Client: What is the target?

Consultant: A DinB superfamily protein from Bacteroidota, possibly just one domain of it. The site combines helices, loops and a little strand. Every structure and outcome here is computed, not measured.

Client: These are the starting sequences.

Target: MQSQIENVKRTRIFLLDLVKDLTVAELNEVPEGFNNNIIWNLGHLVWAQQGICYLRAGMEPKVDASLLTPFRSGTKPEGLIDEPAIAVIKQALLSTIDQLEQDYAASIWQQYTAWTTRYGVELKSIEDALNFLLYHEGMHAGYIMALKRIVKPALVAG

Binder: SPSEPEKEFQKALRNYKAVLAMLGLDDPDGEGNWSLLSEDEKELVAAAKKRVIRLYIKYKKSQ

Predicted starting complex, target first:
Amino acid sequence: MQSQIENVKRTRIFLLDLVKDLTVAELNEVPEGFNNNIIWNLGHLVWAQQGICYLRAGMEPKVDASLLTPFRSGTKPEGLIDEPAIAVIKQALLSTIDQLEQDYAASIWQQYTAWTTRYGVELKSIEDALNFLLYHEGMHAGYIMALKRIVKPALVAG
Amino acid sequence: SPSEPEKEFQKALRNYKAVLAMLGLDDPDGEGNWSLLSEDEKELVAAAKKRVIRLYIKYKKSQ
Repeated sequence: MQSQIENVKRTRIFLLDLVKDLTVAELNEVPEGFNNNIIWNLGHLVWAQQGICYLRAGMEPKVDASLLTPFRSGTKPEGLIDEPAIAVIKQALLSTIDQLEQDYAASIWQQYTAWTTRYGVELKSIEDALNFLLYHEGMHAGYIMALKRIVKPALVAG
Repeated sequence: SPSEPEKEFQKALRNYKAVLAMLGLDDPDGEGNWSLLSEDEKELVAAAKKRVIRLYIKYKKSQ
């Protein structure tokens, strides 16, 4: 499982690098044909990891409630997420995985109540949750890459 | 320093409050969100609430 957590961390580092050149406006843009934006997807990754790894295990969250309410699955951006809020989301993307790594090494999961995600994947343990988490991160990473191509197009190299 | 039963109760309470926040039920206008929850999400809320109640009773018996 440590390699799964490392791969999630590497994906989060990749995403932070991918978006580092985007303005507040670009992070908040909802392109035609999309229901959300890049910053919502980054916040949603924090929301999902906390829910899947901690809340579904009956455990207390490792982030403030302000990171849990606006990014729930099925929601959409309802206003501008400003520079301070963006900074909080970006910091949480790394700090939550650092905490996950520490907590897994400390074997803090005593139970995990089985449930089935909306994708049909049954999670029966923290290990199942970590496997699904990596999959979920990849889906949103692909979505963020697609959004970036629209909000900040680059010239095609040669 | 808090006893082990009190610590267990407080952790369960923080979990329950976070579950409500995660599902959009902590907003003053959030009462309507209950009807939008899936059965799995409703079960999560119910389980979290039952754990709080059970651990509160355990904590009070330990005093």

How do they meet?

Consultant: In the binder's first helix, Arg14 forms a salt bridge with target Glu60, Asn15 hydrogen-bonds to the target backbone, and Ala18 and Met22 rest against target Leu55. In its third helix, Asp40 and Leu44 engage target Arg56. We compare each mutant with the incumbent, the best design so far.

Client: Is binding enhanced by p.Leu23Met with p.Asp26Val?

Consultant: No, it is predicted to diminish. Leu23, in the first helix, only grazes target Arg72; methionine adds a backbone hydrogen bond there and reaches target Trp47. Loop position 26 loses its faint touch on target Thr69, and Asn15 its bond to target Leu55. Neither replacement can be blamed individually.

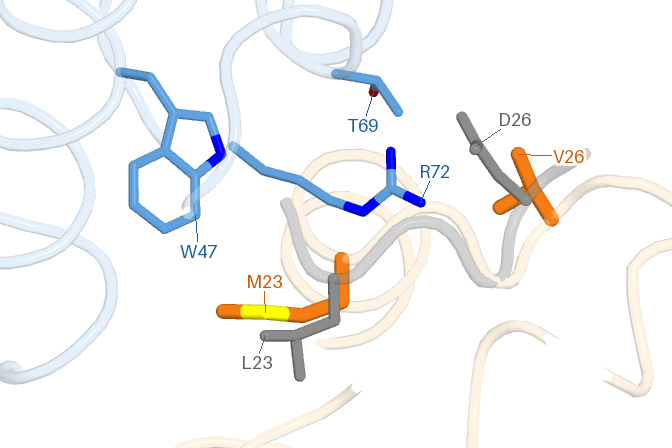
p.Leu23Met and p.Asp26Val near Trp47, Thr69 and Arg72, with old side chains gray, new ones orange and target residues blue. Throughout, dashed lines are the polar contacts of just the one model drawn; the text counts only contacts that most of the models share.

Client: If we introduce p.Leu23Phe and p.Asp26Tyr, should we expect improvement?

Consultant: No, expect a steep decline. Both positions start at the interface's edge, and with two aromatic rings there, no reliable binding arrangement emerges. Bulk may be responsible.

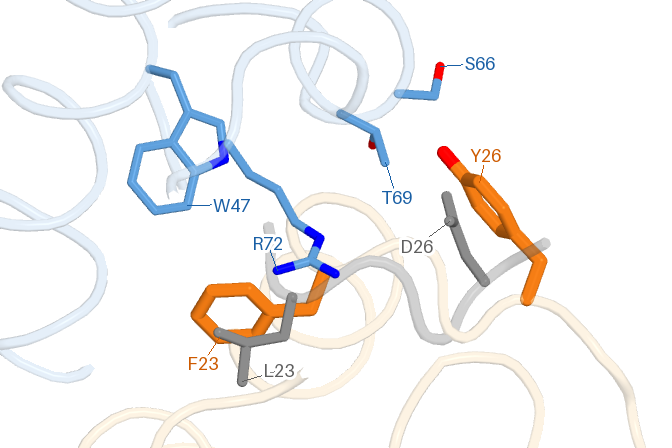
p.Leu23Phe and p.Asp26Tyr near target Trp47, Thr69 and Arg72.

Client: Does binding survive p.Met22Phe with p.Leu23Gln intact?

Consultant: No, predicted binding weakens sharply, and the binder's placement becomes uncertain. Met22 lies against target Trp47 and Leu55, where a rigid ring may fit poorly, though the polar glutamine could also contribute.

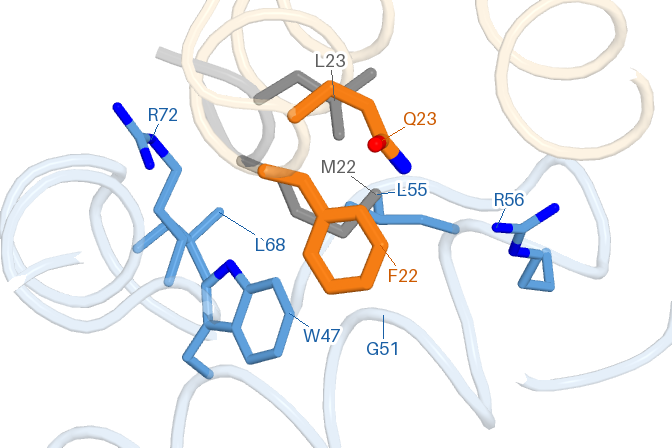
p.Met22Phe and p.Leu23Gln near target Trp47, Leu55 and Arg72.

Client: Explain what p.Asn15Arg and p.Ala21Tyr do.

Consultant: They severely impair predicted binding. Arginine keeps asparagine's hydrogen bonds to the backbone of target Leu55 and Met59, adding one to Gly58. Tyrosine, also in the first helix, lies against target Ala65 and Ser66, whereas alanine merely brushes Leu68 and Thr69. These added contacts do not explain the decline.

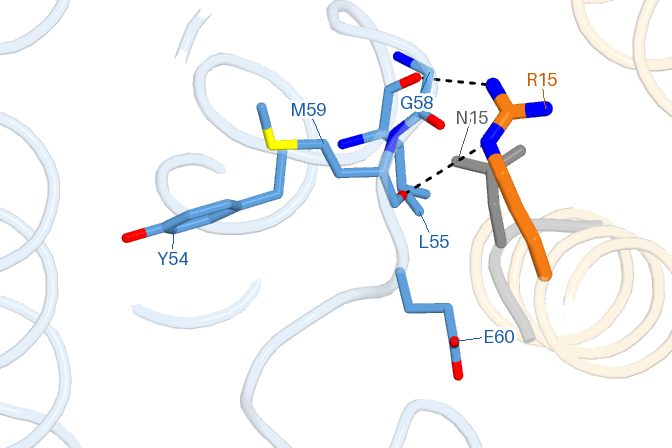
p.Asn15Arg near target Leu55, Gly58 and Met59.

Client: Is binding enhanced by p.Glu41Gln with p.Leu44Ala?

Consultant: No, it is predicted to fall greatly, leaving no dependable pose. Glu41 skims target Arg56 and Leu44 leans on it, so losing either the negative charge or the nonpolar bulk could matter.

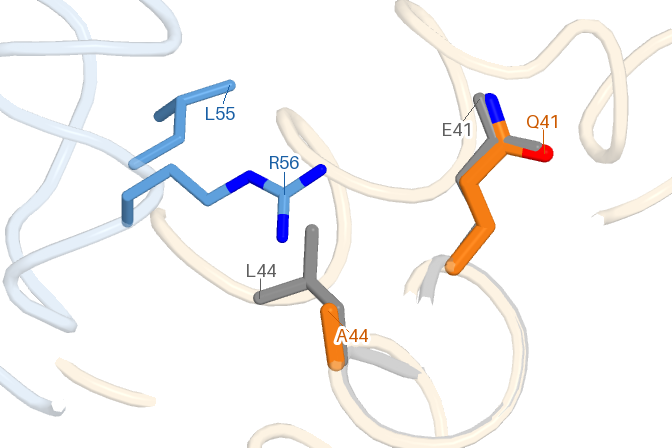
p.Glu41Gln and p.Leu44Ala near target Leu55 and Arg56, overlaid on the earlier pose.

Client: Should we expect improvement from p.Asn15Gln?

Consultant: Yes, improvement is expected, and this becomes the incumbent. The longer side chain keeps the bond to target Leu55, loses the one to Met59, and extends its packing from Gly58 and Met59 to Glu60. Binder Val19 replaces Ala18 against target Leu55, while Met22 gains target Ala65 and Leu68. The helix probably sits more snugly.

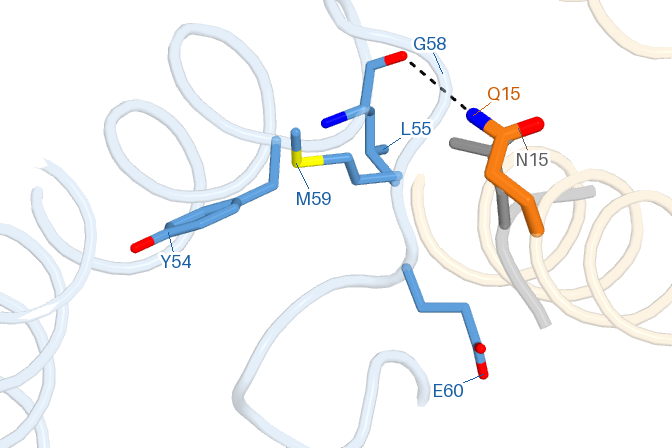
p.Asn15Gln near target Leu55, Gly58, Met59 and Glu60.

Client: Does binding survive p.Leu44Asp intact?

Consultant: No, it weakens drastically in the prediction, with no convincing placement. Aspartate might seem a natural partner for target Arg56, but arginine also has a hydrocarbon stem, which leucine presumably covers better.

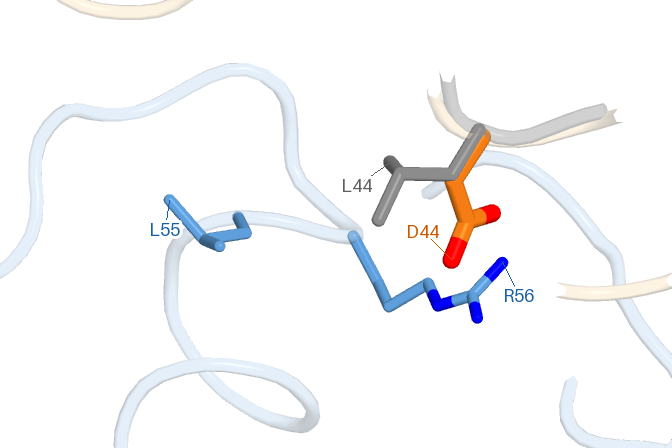
p.Leu44Asp near target Leu55 and Arg56, overlaid on the earlier pose.

Client: Explain what p.Met22Leu does.

Consultant: It greatly impairs modelled binding, and the pose becomes unreliable. Met22 nestles among target Trp47, Leu55, Ala65 and Leu68. Leucine is hydrophobic too, so the spot probably needs methionine's flexible, unbranched reach.

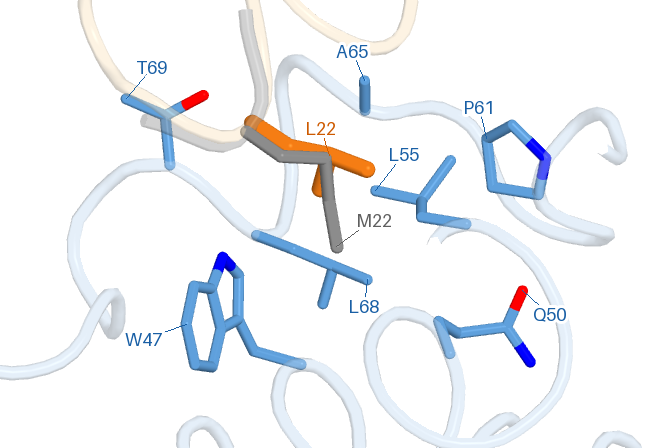
p.Met22Leu among target Trp47, Leu55, Ala65 and Leu68.

Client: Is binding enhanced by p.Asp40Glu with p.Leu44Ala?

Consultant: No, it is predicted to diminish sharply, without a trustworthy pose. In the incumbent, Asp40 makes a salt bridge and a backbone hydrogen bond with target Arg56, and touches Trp115. Glutamate keeps the charge but lengthens the reach; its effect cannot be separated from losing Leu44.

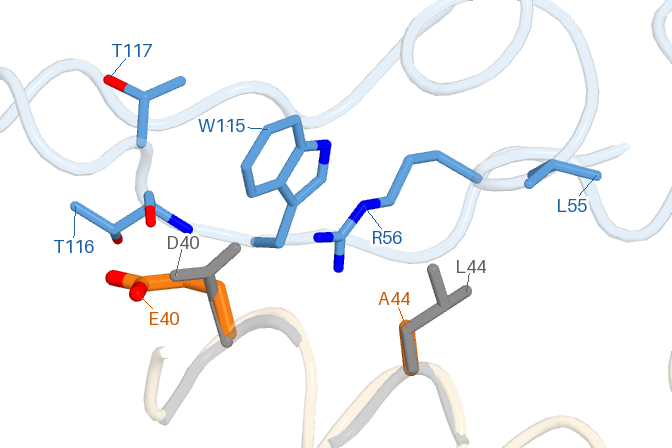
p.Asp40Glu and p.Leu44Ala near target Arg56 and Trp115, overlaid on the earlier pose.

Client: If we introduce p.Gly24Pro, should the binder improve?

Consultant: No, expect a large decline, with its position unresolved. Gly24, in the loop after the first helix, hardly meets target Thr69 and Arg72. Proline may forbid a backbone turn that glycine allows.

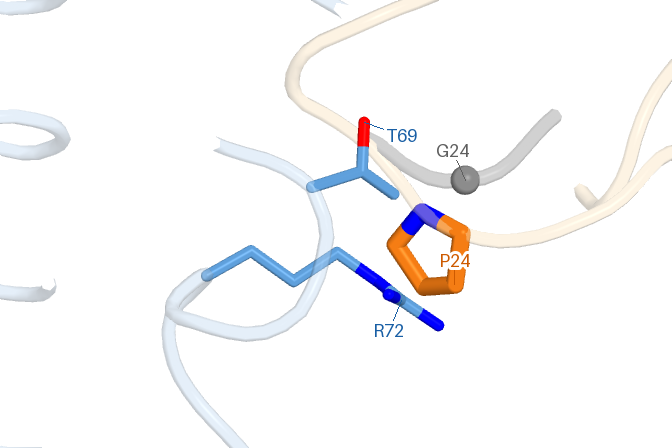
p.Gly24Pro near target Thr69 and Arg72, overlaid on the earlier pose.

Client: Does binding survive p.Arg14Leu with p.Leu23Met intact?

Consultant: No, predicted binding is much weaker. Leucine still touches target Glu60 but cannot form arginine's salt bridge. Met23 keeps the backbone bond to target Arg72 and adds contact with Trp47. The lost charge pair is a plausible cause, though neither replacement is tested alone.

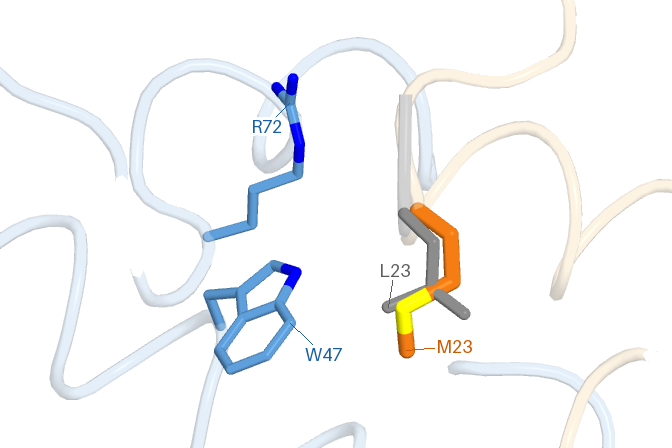
p.Leu23Met near target Trp47 and Arg72.

Client: Explain what p.Glu41Lys does.

Consultant: It badly impairs predicted binding, and no firm pose remains. Glu41 only skirts target Trp47, Arg56 and Ser73, but a positive charge there may repel Arg56. Charge can act without close packing.

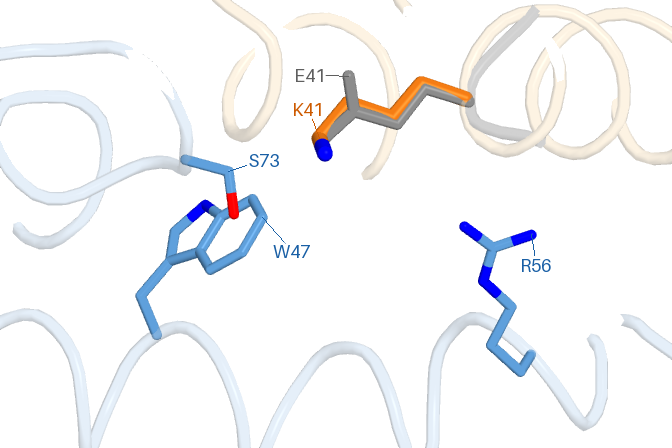
p.Glu41Lys near target Trp47, Arg56 and Ser73, overlaid on the earlier pose.

Client: Is binding enhanced by p.Gln15Phe?

Consultant: No, it is essentially unaltered in the prediction, so glutamine stays. The ring gives up the hydrogen bond to target Leu55 but lies across Leu55, Gly58, Met59 and Glu60. Packing apparently compensates.

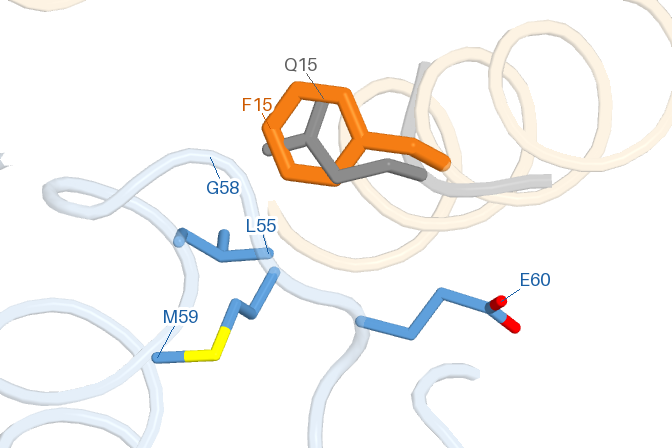
p.Gln15Phe near target Leu55, Gly58, Met59 and Glu60.

Client: Should we expect improvement from p.Arg14Tyr with p.Gln15Ala?

Consultant: No, expect a major decline and no credible pose. Tyrosine lacks the charge to pair with target Glu60, and alanine lacks glutamine's reach over the target loop. Either loss could be responsible.

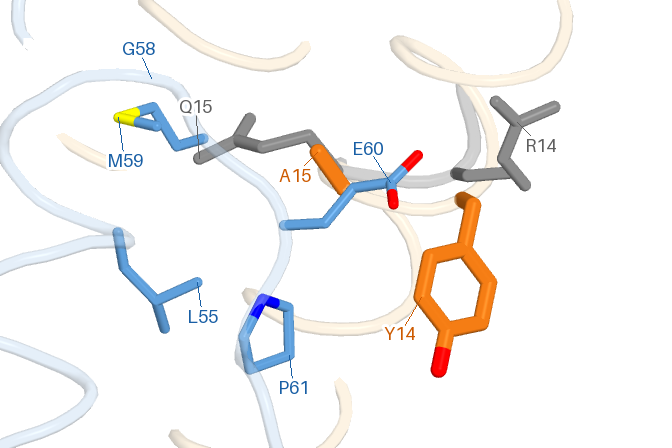
p.Arg14Tyr and p.Gln15Ala near target Leu55, Met59 and Glu60, among others.

Client: Does binding survive p.Lys11Ala with p.Ala21Thr intact?

Consultant: Yes, and it is predicted to improve, so both join the incumbent. Position 11, in the first helix, barely reaches target Glu60 either way. Threonine retains alanine's backbone bond to target Thr69 and adds packing against Ala65 and Ser66. Binder Met22 also gains target Pro61, and binder Arg51 bonds to the backbone of target Gly58. Threonine may fill a small gap, but the credit belongs to the pair.

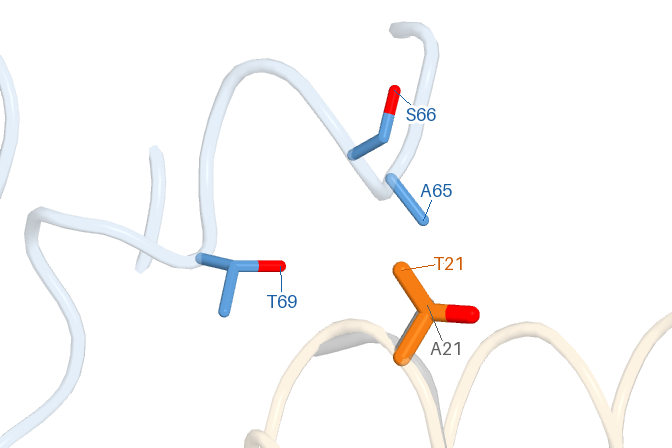
p.Ala21Thr near target Ala65, Ser66 and Thr69.

Client: Explain what p.Leu44Val does.

Consultant: It strongly impairs computed binding, leaving the pose in doubt. Valine is nonpolar but may be too short to reach target Arg56 as leucine does. It also suits helices less well.

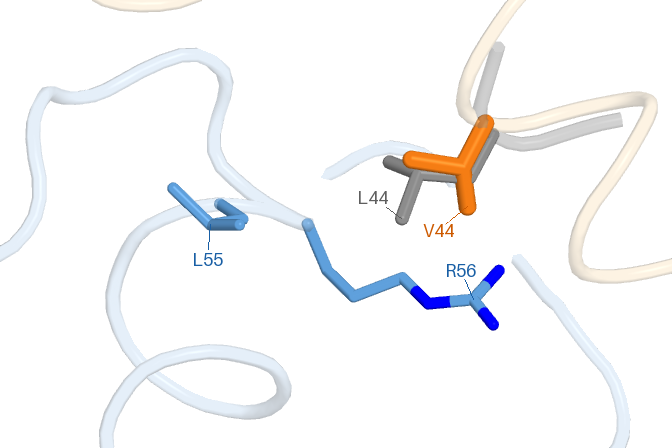
p.Leu44Val near target Leu55 and Arg56, overlaid on the earlier pose.

Client: Is binding enhanced by p.Gly32Lys?

Consultant: Yes, it is predicted to be enhanced, and the replacement is kept. Neither residue makes lasting contact with the target, so contacts do not explain the gain. Replacing flexible glycine may steady the binder's second helix.

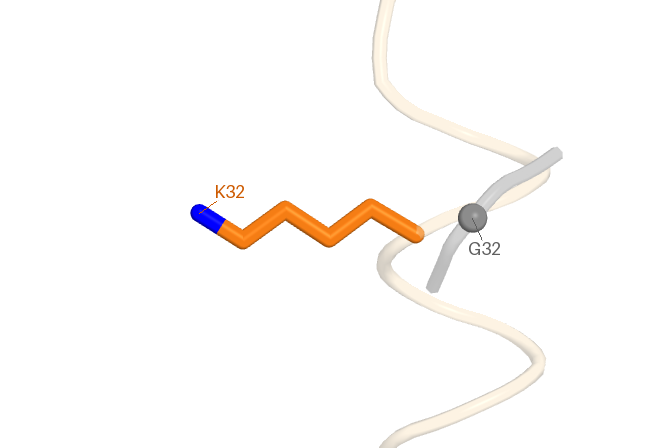
p.Gly32Lys, with no target residue close enough to draw.

Client: Which design is best overall?

Consultant: The one carrying p.Lys11Ala, p.Asn15Gln, p.Ala21Thr and p.Gly32Lys. Its predicted binding is far better than the starting design's, and its interface is modelled with confidence.

Its sequence: SPSEPEKEFQAALRQYKAVLTMLGLDDPDGEKNWSLLSEDEKELVAAAKKRVIRLYIKYKKSQ

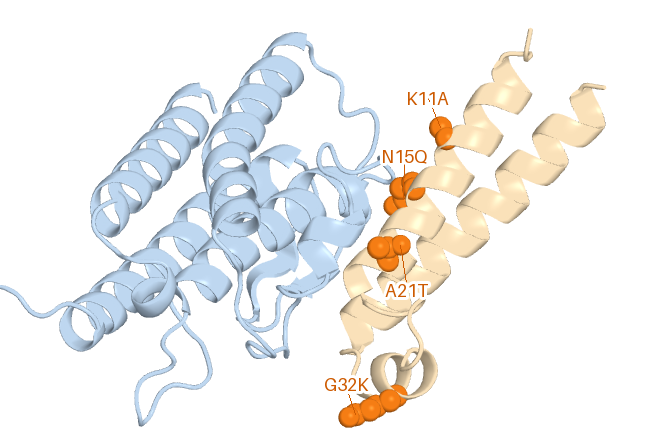
The final complex, with the target pale blue, the binder pale orange and changed side chains as orange spheres.

Client: What does this target want from a binder?

Consultant: Along the first helix, the predictions favor methionine at 22 in the hydrophobic patch around target Trp47 and Leu55, flanked by Ala18 and Val19. They favor glutamine or phenylalanine at 15, covering the target loop from Gly58 to Glu60. Arg14's charge pair with target Glu60 and Thr21's packing on target Ala65 and Ser66 look useful, though neither is tested alone.

Around target Arg56, they favor acidic Asp40 and Glu41 with a full-length leucine at 44. Hydrogen bonds from binder Leu23 and Asn33 to target Arg72, and from binder Arg51 to target Gly58, complete the interface. Away from it, lysine is preferred to glycine at 32.

They disfavor leucine at 22, proline at 24, lysine at 41, shorter side chains at 44, and paired aromatics at 23 and 26.